Engineer: This site on a bacterial nucleotidyltransferase mixes aspartates with greasy side chains, and burying a charge without a partner is costly. How does a nanobody cover both?

The target is: MLSKEDIKQVLLEKRTELERFGIKRIGIFGSFVRNEQKPDSDLDIMVEYLPGQKTFQNYMQFAFFLEDTFQRKIDLVTPESISKYIYPYVKKEIEYVSLVA

The starting nanobody is: QVQLQESGGGLVQPGGSLRLSCAASGRTFSGYIMSWFRQAPGKEREFVAVALGSNGSKFYADSVQGRFTVSRDDAKNTVYLQMNSLKPEDTAVYYCAIQDRFSDNPDDEYWGQGTQVTVSS

Predicted complex (target, then binder):
Amino acid sequence: MLSKEDIKQVLLEKRTELERFGIKRIGIFGSFVRNEQKPDSDLDIMVEYLPGQKTFQNYMQFAFFLEDTFQRKIDLVTPESISKYIYPYVKKEIEYVSLVA
Amino acid sequence: QVQLQESGGGLVQPGGSLRLSCAASGRTFSGYIMSWFRQAPGKEREFVAVALGSNGSKFYADSVQGRFTVSRDDAKNTVYLQMNSLKPEDTAVYYCAIQDRFSDNPDDEYWGQGTQVTVSS
Repeated sequence: MLSKEDIKQVLLEKRTELERFGIKRIGIFGSFVRNEQKPDSDLDIMVEYLPGQKTFQNYMQFAFFLEDTFQRKIDLVTPESISKYIYPYVKKEIEYVSLVA
Repeated sequence: QVQLQESGGGLVQPGGSLRLSCAASGRTFSGYIMSWFRQAPGKEREFVAVALGSNGSKFYADSVQGRFTVSRDDAKNTVYLQMNSLKPEDTAVYYCAIQDRFSDNPDDEYWGQGTQVTVSS
């Protein structure tokens, strides 16, 4: 079963692609970080973009890239797209991916 | 434009259960964060629950944790709130809300008209 450690390793291996999408930082939250994931669980990802790099094209292409990579639905959010009521819950559990080998 | 329709409210005894539904209609349904809020008379509107996707993360206000369950059906563009072990304190108008996962524009947040839930003996 796909684990948060598997996801972090794959994202590290794909760091050149992440840089191409203009990504500054990427984090995992939700059932995968809590080890509560099921075979059909969505993968919850928070992405932070470099200045000027948050475009609809970069966002959608990255979402497709993640779906192809992990073969499941991706709930891709940014810090500014999450309401102030939800963000504290995400911040409490999020685990950022180290992109340095 | 996005339109939201809540249903399922009503009068129920303490300890009872209700299931609320909110159907979204309009131009786009993928990419939405779907949530529930409530407002009791004389109080500010407060967060209840949120579902990021059909099988994505769910978060609950402390006051409803363990009693309420949020779920969604993306094929029907509908979010549900199963409310169990209801208390008089849960009496409120319940609203659904949606927000685009990509947008950082506050005007992209849409609200329904609300459905009344009354918990009384």

Analyst: Every structure and binding effect here is inferred by computation, not observed. Numbering is sequential along each chain, not an antibody scheme. Each step is compared with the template, the best design so far.

Engineer: Take binder Val50 to Ile and Leu52 to Tyr, in CDR2.

Analyst: The pair is predicted to be strongly deleterious. Val50 rests against target Ile86, and Leu52 against target Phe29 and Asp75. The variant has no reliable pose, so crowding or a buried hydroxyl is only a guess.

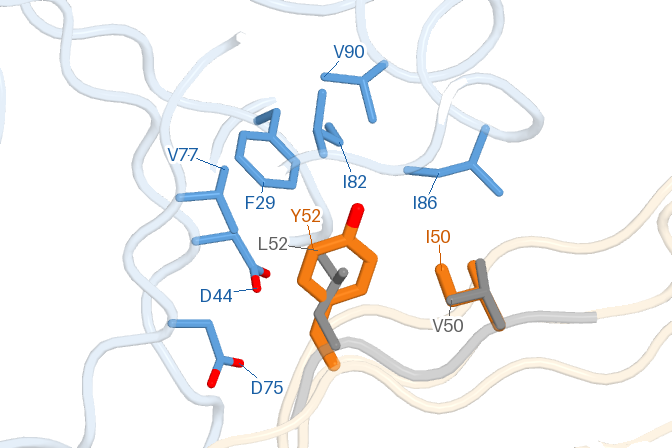
Binder Leu52 to Tyr and Val50 to Ile near target Phe29, Asp75 and Ile86, with old side chains gray, new ones orange and target residues blue. The close-ups each come from a single predicted structure, whose polar contacts are dashed; the text follows the consensus of the predictions, so the two can differ.

Engineer: What about Leu52 to Ser, Ser57 to Ala and CDR3's Asp104 to Val?

Analyst: This is predicted to be highly deleterious, with no dependable placement. It removes Leu52's bulk, Ser57's hydrogen-bonding hydroxyl at target Asp44, and Asp104's like charge near target Glu80. Their effects cannot be separated.

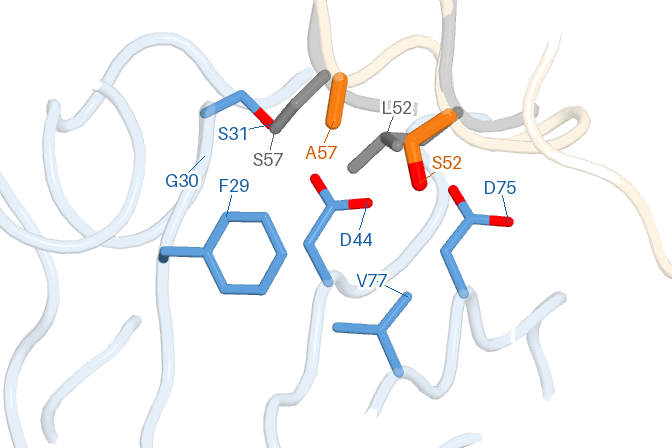
Ser57 to Ala and Leu52 to Ser, overlaid on the template's pose near target Phe29, Asp44 and Asp75.

Engineer: And Asn55 to Ile with Gly56 to Arg?

Analyst: They are predicted to be severely deleterious. In the template, this CDR2 turn hydrogen-bonds to target Asp40 and Asp42. The variant's pose is uncertain, but losing asparagine's amide and glycine's flexibility could disrupt the turn.

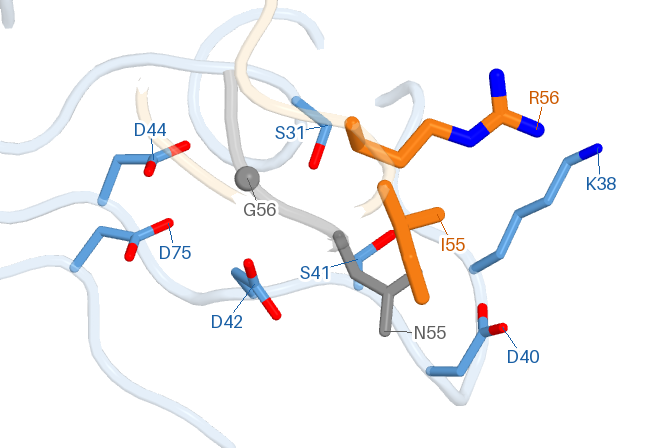
Asn55 to Ile and Gly56 to Arg beside target Asp40, Ser41 and Asp42.

Engineer: Suppose Ser57 goes to Glu, Phe102 to Ile and Asp104 to Leu.

Analyst: That is predicted to be strongly deleterious, and no clear pose emerges. Glutamate might repel target Asp44, while isoleucine removes the ring lying against target Lys54, Thr55, Phe56 and Tyr59.

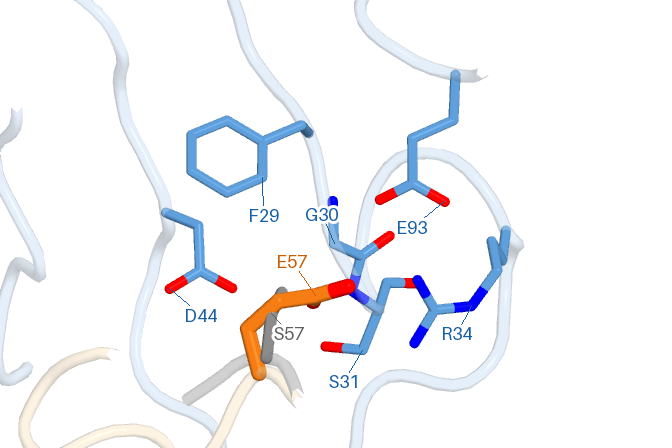
Ser57 to Glu, overlaid on the template's pose near target Arg34 and Asp44.

Engineer: How do Leu52 to Gly and Arg101 to Asn fare?

Analyst: The step is predicted to be severely deleterious, leaving the placement unresolved. Arg101 forms a salt bridge with target Asp75 and leans on target Val77. Shortening it while deleting Leu52's side chain probably leaves that area poorly filled.

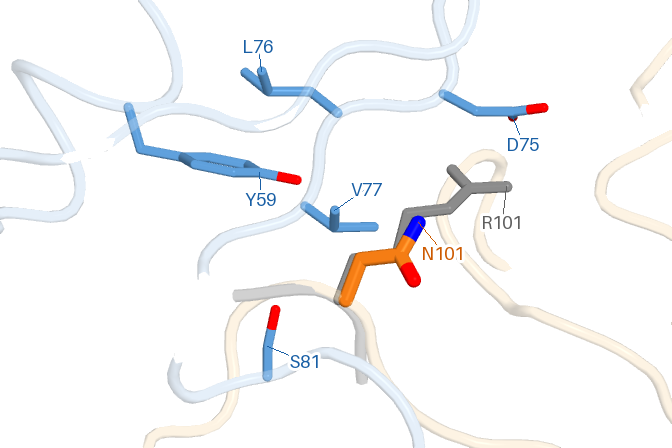
Arg101 to Asn near target Asp75, Val77 and Ser81.

Engineer: What of Ser57 to Glu with Ser103 to Arg?

Analyst: The combination is predicted to be highly deleterious, without a trustworthy pose. Ser103 only grazes target Lys54, Glu80 and Ser81. Glutamate near target Asp44 is again a suspect, though arginine's bulk could also matter.

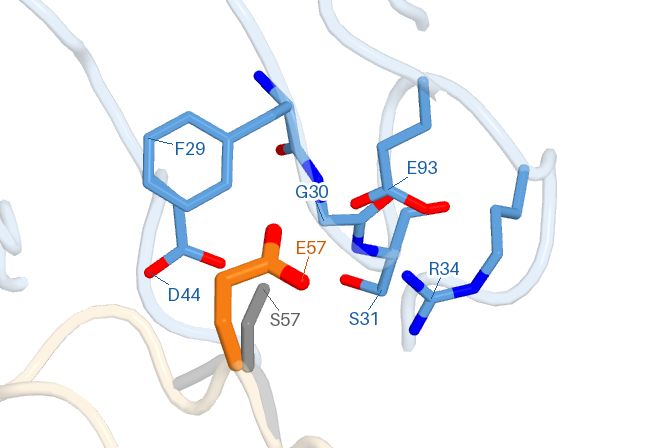
Ser57 to Glu, overlaid on the template's pose near target Asp44 and Glu93.

Engineer: Consider Leu52 to Ala and Phe102 to His.

Analyst: Together they are predicted to be strongly deleterious. No convincing pose remains. Alanine offers target Phe29 less surface and histidine offers target Phe56 a more polar ring, so both may weaken hydrophobic packing.

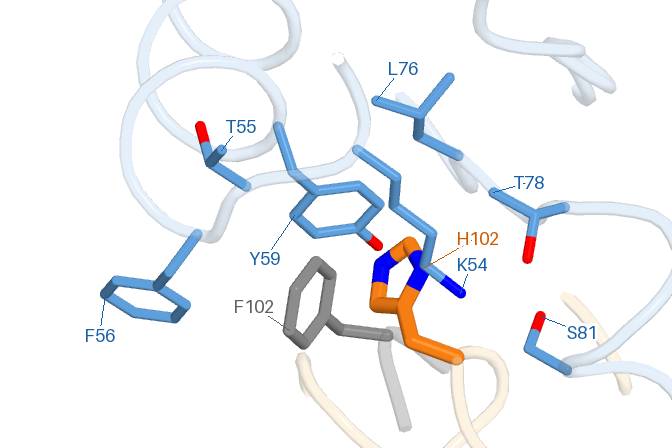
Phe102 to His, overlaid on the template's pose near target Phe56 and Tyr59.

Engineer: What happens with Gly56 to Asn and Ser57 to Arg?

Analyst: The result is predicted to be deleterious. Arg57 gains a salt bridge with target Glu93, but approaches the positive target Arg34 and gives up the hydrogen bonds to target Asp44. Position 56 loses its backbone bond to target Asp42, and binder Leu52 and Asn55 lose some packing. The bridge apparently cannot compensate.

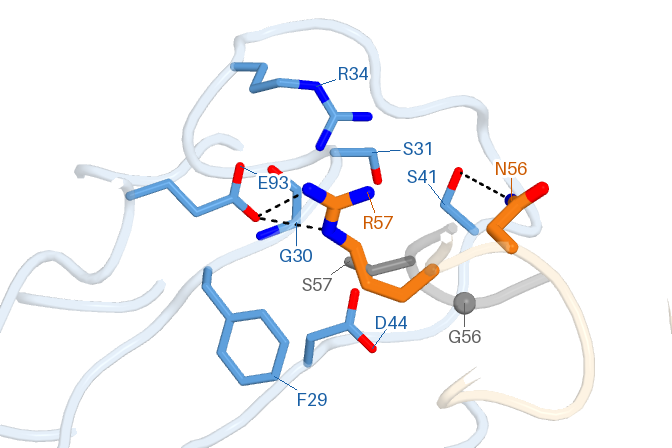
Ser57 to Arg and Gly56 to Asn near target Arg34, Asp44 and Glu93.

Engineer: And Phe102 to Ile with Asp104 to Ser?

Analyst: These swaps are predicted to be deleterious. Ile102 still meets target Phe56 and Tyr59, but lets go of target Lys54 and Thr55. Ser104 removes the like charge near target Glu80 while making little contact. Binder Asn55 and Arg101 also loosen, so lost contact may outweigh any electrostatic relief.

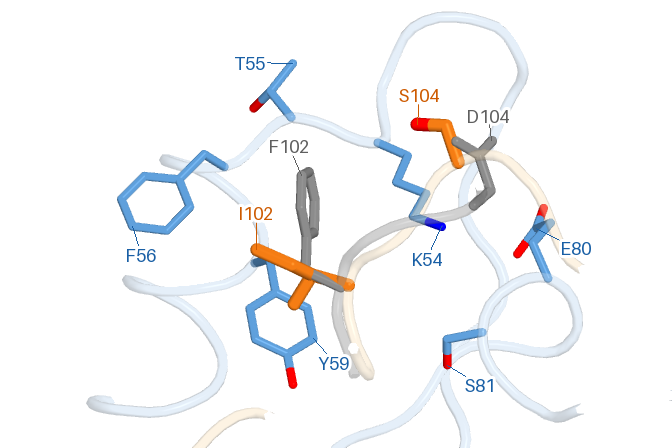
Phe102 to Ile and Asp104 to Ser near target Lys54, Phe56, Tyr59 and Glu80.

Engineer: How about Gly53 to Ser, Asn55 to Ser and Asp100 to Leu?

Analyst: The set is predicted to be deleterious. Ser53 adds hydrogen bonds to target Asp42 and Asp75, but Ser55 only brushes the loop that asparagine held, and Gly56 loses its bond to target Asp42. Position 100 hardly contacts the target either way. Loosening the turn is a plausible cause.

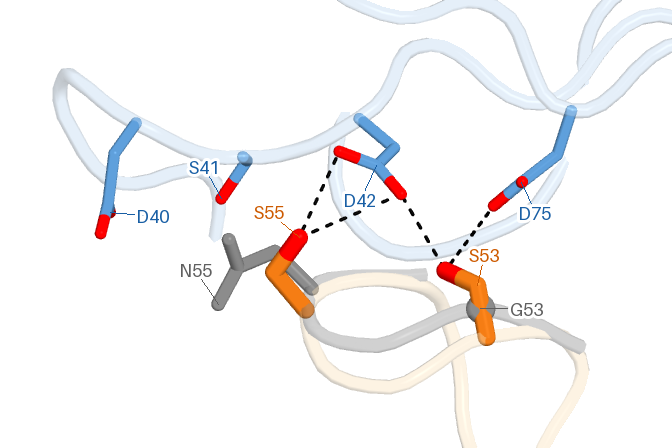
Asn55 to Ser and Gly53 to Ser near target Asp40, Asp42 and Asp75.

Engineer: Take binder Phe59 to Trp and Arg101 to Tyr.

Analyst: This pair is predicted to be beneficial and becomes the template. Tyr101 trades the salt bridge for a hydrogen bond to target Asp75, lies along target Leu76 and Val77, and adds a backbone bond with target Thr78. Trp59 newly reaches target Phe29 and Ile86. Broader packing seems to outweigh backbone bonds lost at binder Asn55 and Phe102, though either swap could be responsible.

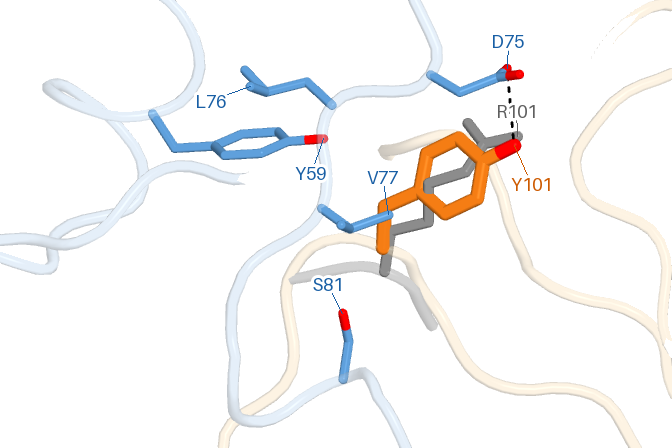
Arg101 to Tyr near target Asp75, Leu76 and Val77.

Engineer: What about CDR1's Ser35 to Gly with Phe102 to Trp?

Analyst: That is predicted to be deleterious. Trp102 touches the same residues as phenylalanine, and Gly35 gives up a faint contact with target Ile86. Binder Asn55 and Trp59 lose contacts while Phe47 and Ser57 gain some, leaving the cause unclear.

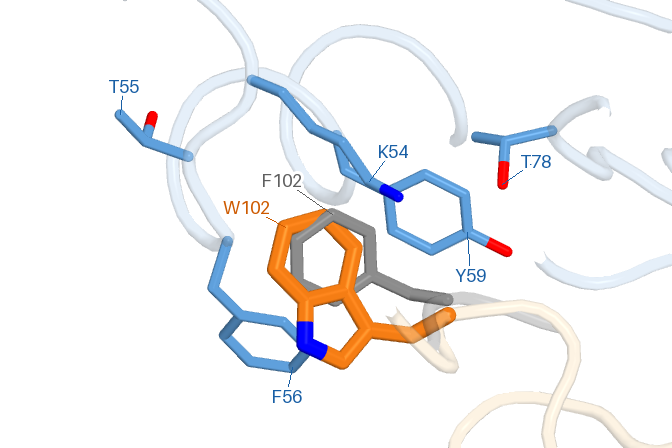
Phe102 to Trp near target Lys54, Phe56 and Tyr59.

Engineer: Suppose Ser30 goes to Asn, Tyr101 to Glu and Phe102 to Ile.

Analyst: The change is predicted to be severely deleterious, with no settled pose. Ser30 touches target Tyr59 in the template. The likelier trouble is losing both CDR3 rings while placing a carboxylate near target Asp75.

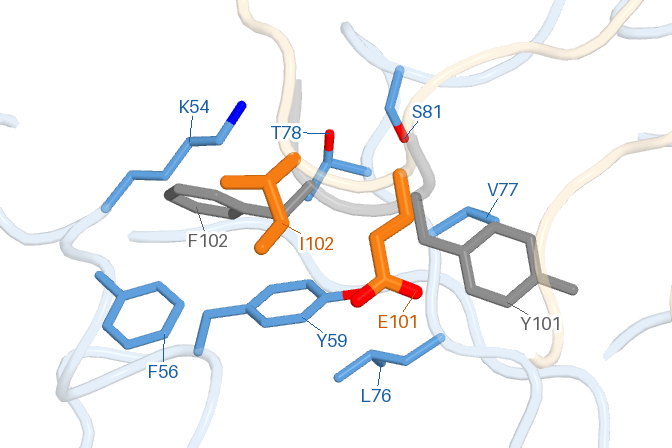
Tyr101 to Glu and Phe102 to Ile near target Phe56, Tyr59 and Val77.

Engineer: And Leu52 to Pro with Tyr101 to Leu?

Analyst: They are predicted to be strongly deleterious, and the placement is unreliable. Proline may distort the backbone facing target Phe29, while leucine lacks a side-chain hydrogen-bond donor for target Asp75.

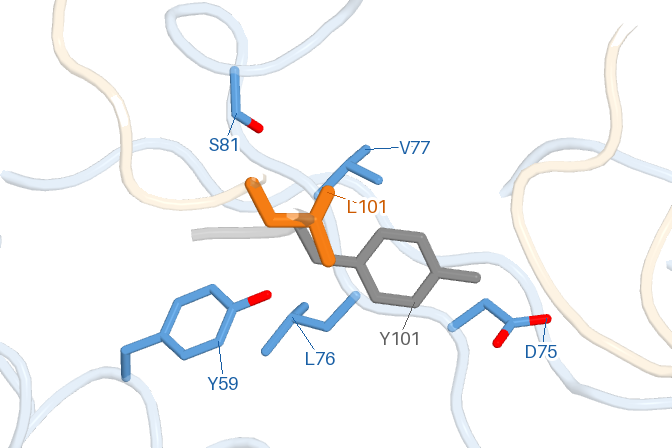
Tyr101 to Leu near target Asp75, Leu76 and Val77.

Engineer: How do Ser57 to Ala and Asp100 to Gly fare?

Analyst: The step is predicted to be beneficial, and both swaps enter the template. Ala57 keeps the backbone bond to target Asp44 and now packs against target Phe29, so the hydroxyl looks dispensable. Gly100 still only skims target Ser81, and any effect may come through charge or loop shape. Ala57 also appeared in a strongly deleterious step, which shows how companion swaps can change the verdict.

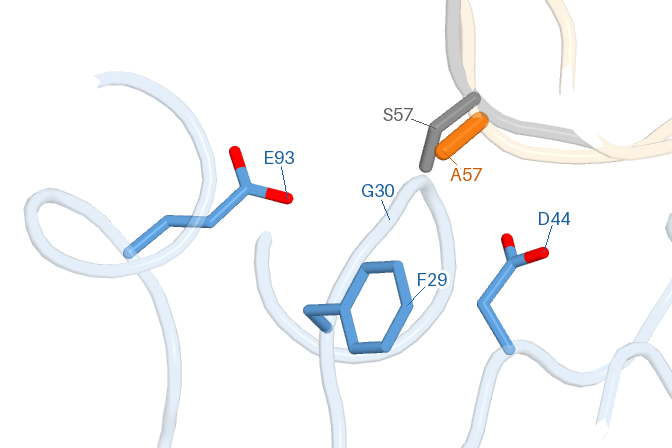
Ser57 to Ala near target Phe29 and Asp44.

Engineer: Consider Leu52 to Phe, Gly53 to Ser and Trp59 to Phe.

Analyst: Together they are predicted to be beneficial and carry into the template. Phe52 keeps target Phe29 and extends to target Val77, Ile82, Ile86 and Val90, apparently filling a hydrophobic hollow. Ser53 hydrogen-bonds to target Asp42 and Asp75, this time with Asn55 intact. The restored Phe59 releases target Ile86, perhaps making room for Phe52. Binder Lys58 gains a backbone bond to target Arg34, while binder Gly56 and Tyr60 lose theirs to the target.

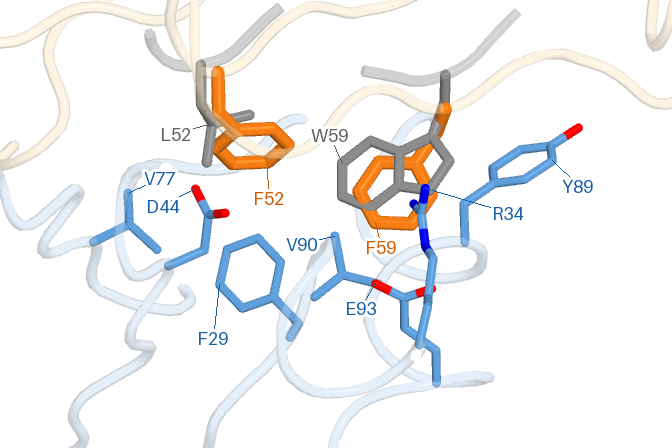
Trp59 to Phe and Leu52 to Phe near target Phe29, Val77 and Val90.

Engineer: What of Val50 to Thr, Gly56 to Arg and Gln99 to Gly?

Analyst: This is predicted to be highly deleterious, with no credible pose. Threonine brings polarity toward target Ile86, and glycine removes Gln99's hydrogen bond to the backbone of target Ser81. Arg56 may not fit the turn, despite the nearby target aspartates.

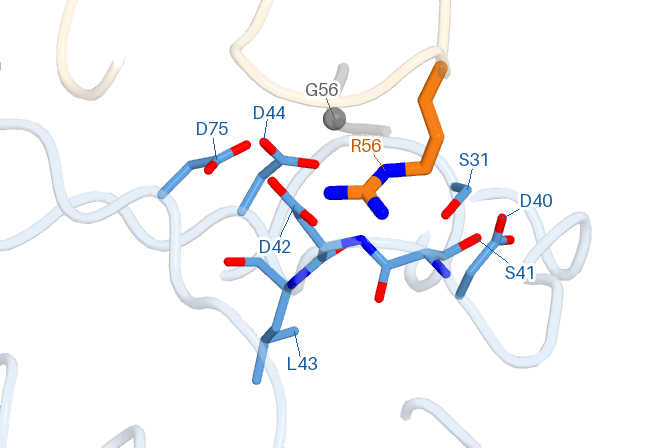
Gly56 to Arg, overlaid on the template's pose near target Asp42, Asp44 and Asp75.

Engineer: And binder Phe59 to Arg with Asp104 to Gln?

Analyst: The pair is predicted to be strongly deleterious. Arg59 forms a salt bridge with target Glu93, but abandons target Phe29 and Val90 and sits near target Arg34, where binder Lys58 loses its bond. Gln104 forfeits the salt bridge that Asp104 makes with target Lys54 in this template. Both swaps probably cost something.

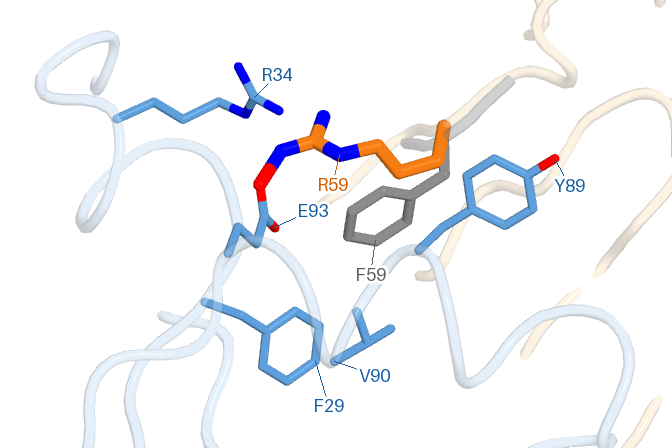
Phe59 to Arg near target Phe29, Arg34, Val90 and Glu93.

Engineer: Which design is best overall, and what does this target want?

Analyst: The best carries Leu52 to Phe, Gly53 to Ser, Ser57 to Ala, Asp100 to Gly and Arg101 to Tyr. It is predicted to be far better than the start, with a confidently modelled interface.

Its sequence is: QVQLQESGGGLVQPGGSLRLSCAASGRTFSGYIMSWFRQAPGKEREFVAVAFSSNGAKFYADSVQGRFTVSRDDAKNTVYLQMNSLKPEDTAVYYCAIQGYFSDNPDDEYWGQGTQVTVSS

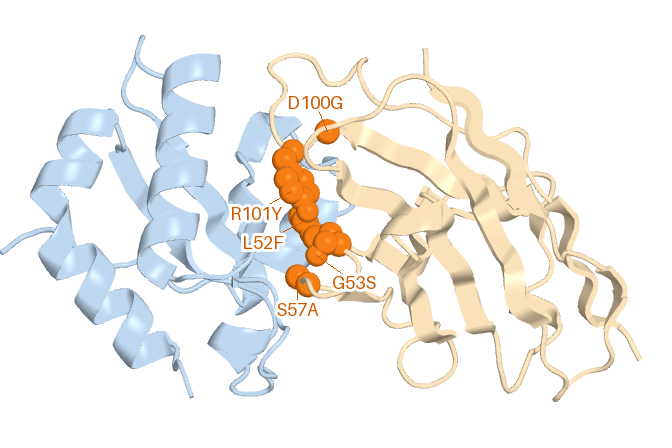
The final complex, with the target pale blue, the binder pale orange and side chains that differ from the start as orange spheres.

Analyst: No swap is tested alone, so the lessons are inferences. The predictions favor phenylalanines at binder 52 and 59 over the hydrophobic patch around target Phe29 and Val90, flanked by binder Val50 and framework Phe37 and Phe47. In CDR3 they favor Tyr101, which combines packing with a hydrogen bond to target Asp75, and Phe102 against target Phe56 and Tyr59. Binder Gln99 holds target Ser81, and Asp104 pairs with target Lys54.

Along the target's aspartates, they favor compact, uncharged binder residues: Ser53 and Asn55 for hydrogen bonds, glycine at 56 and alanine at 57. They disfavor designs that shrink binder 52, replace Phe102, put glutamate at 57 or 101, add bulk at 56, or place arginine at 57 or 59, where a salt bridge to target Glu93 comes with a like charge from target Arg34.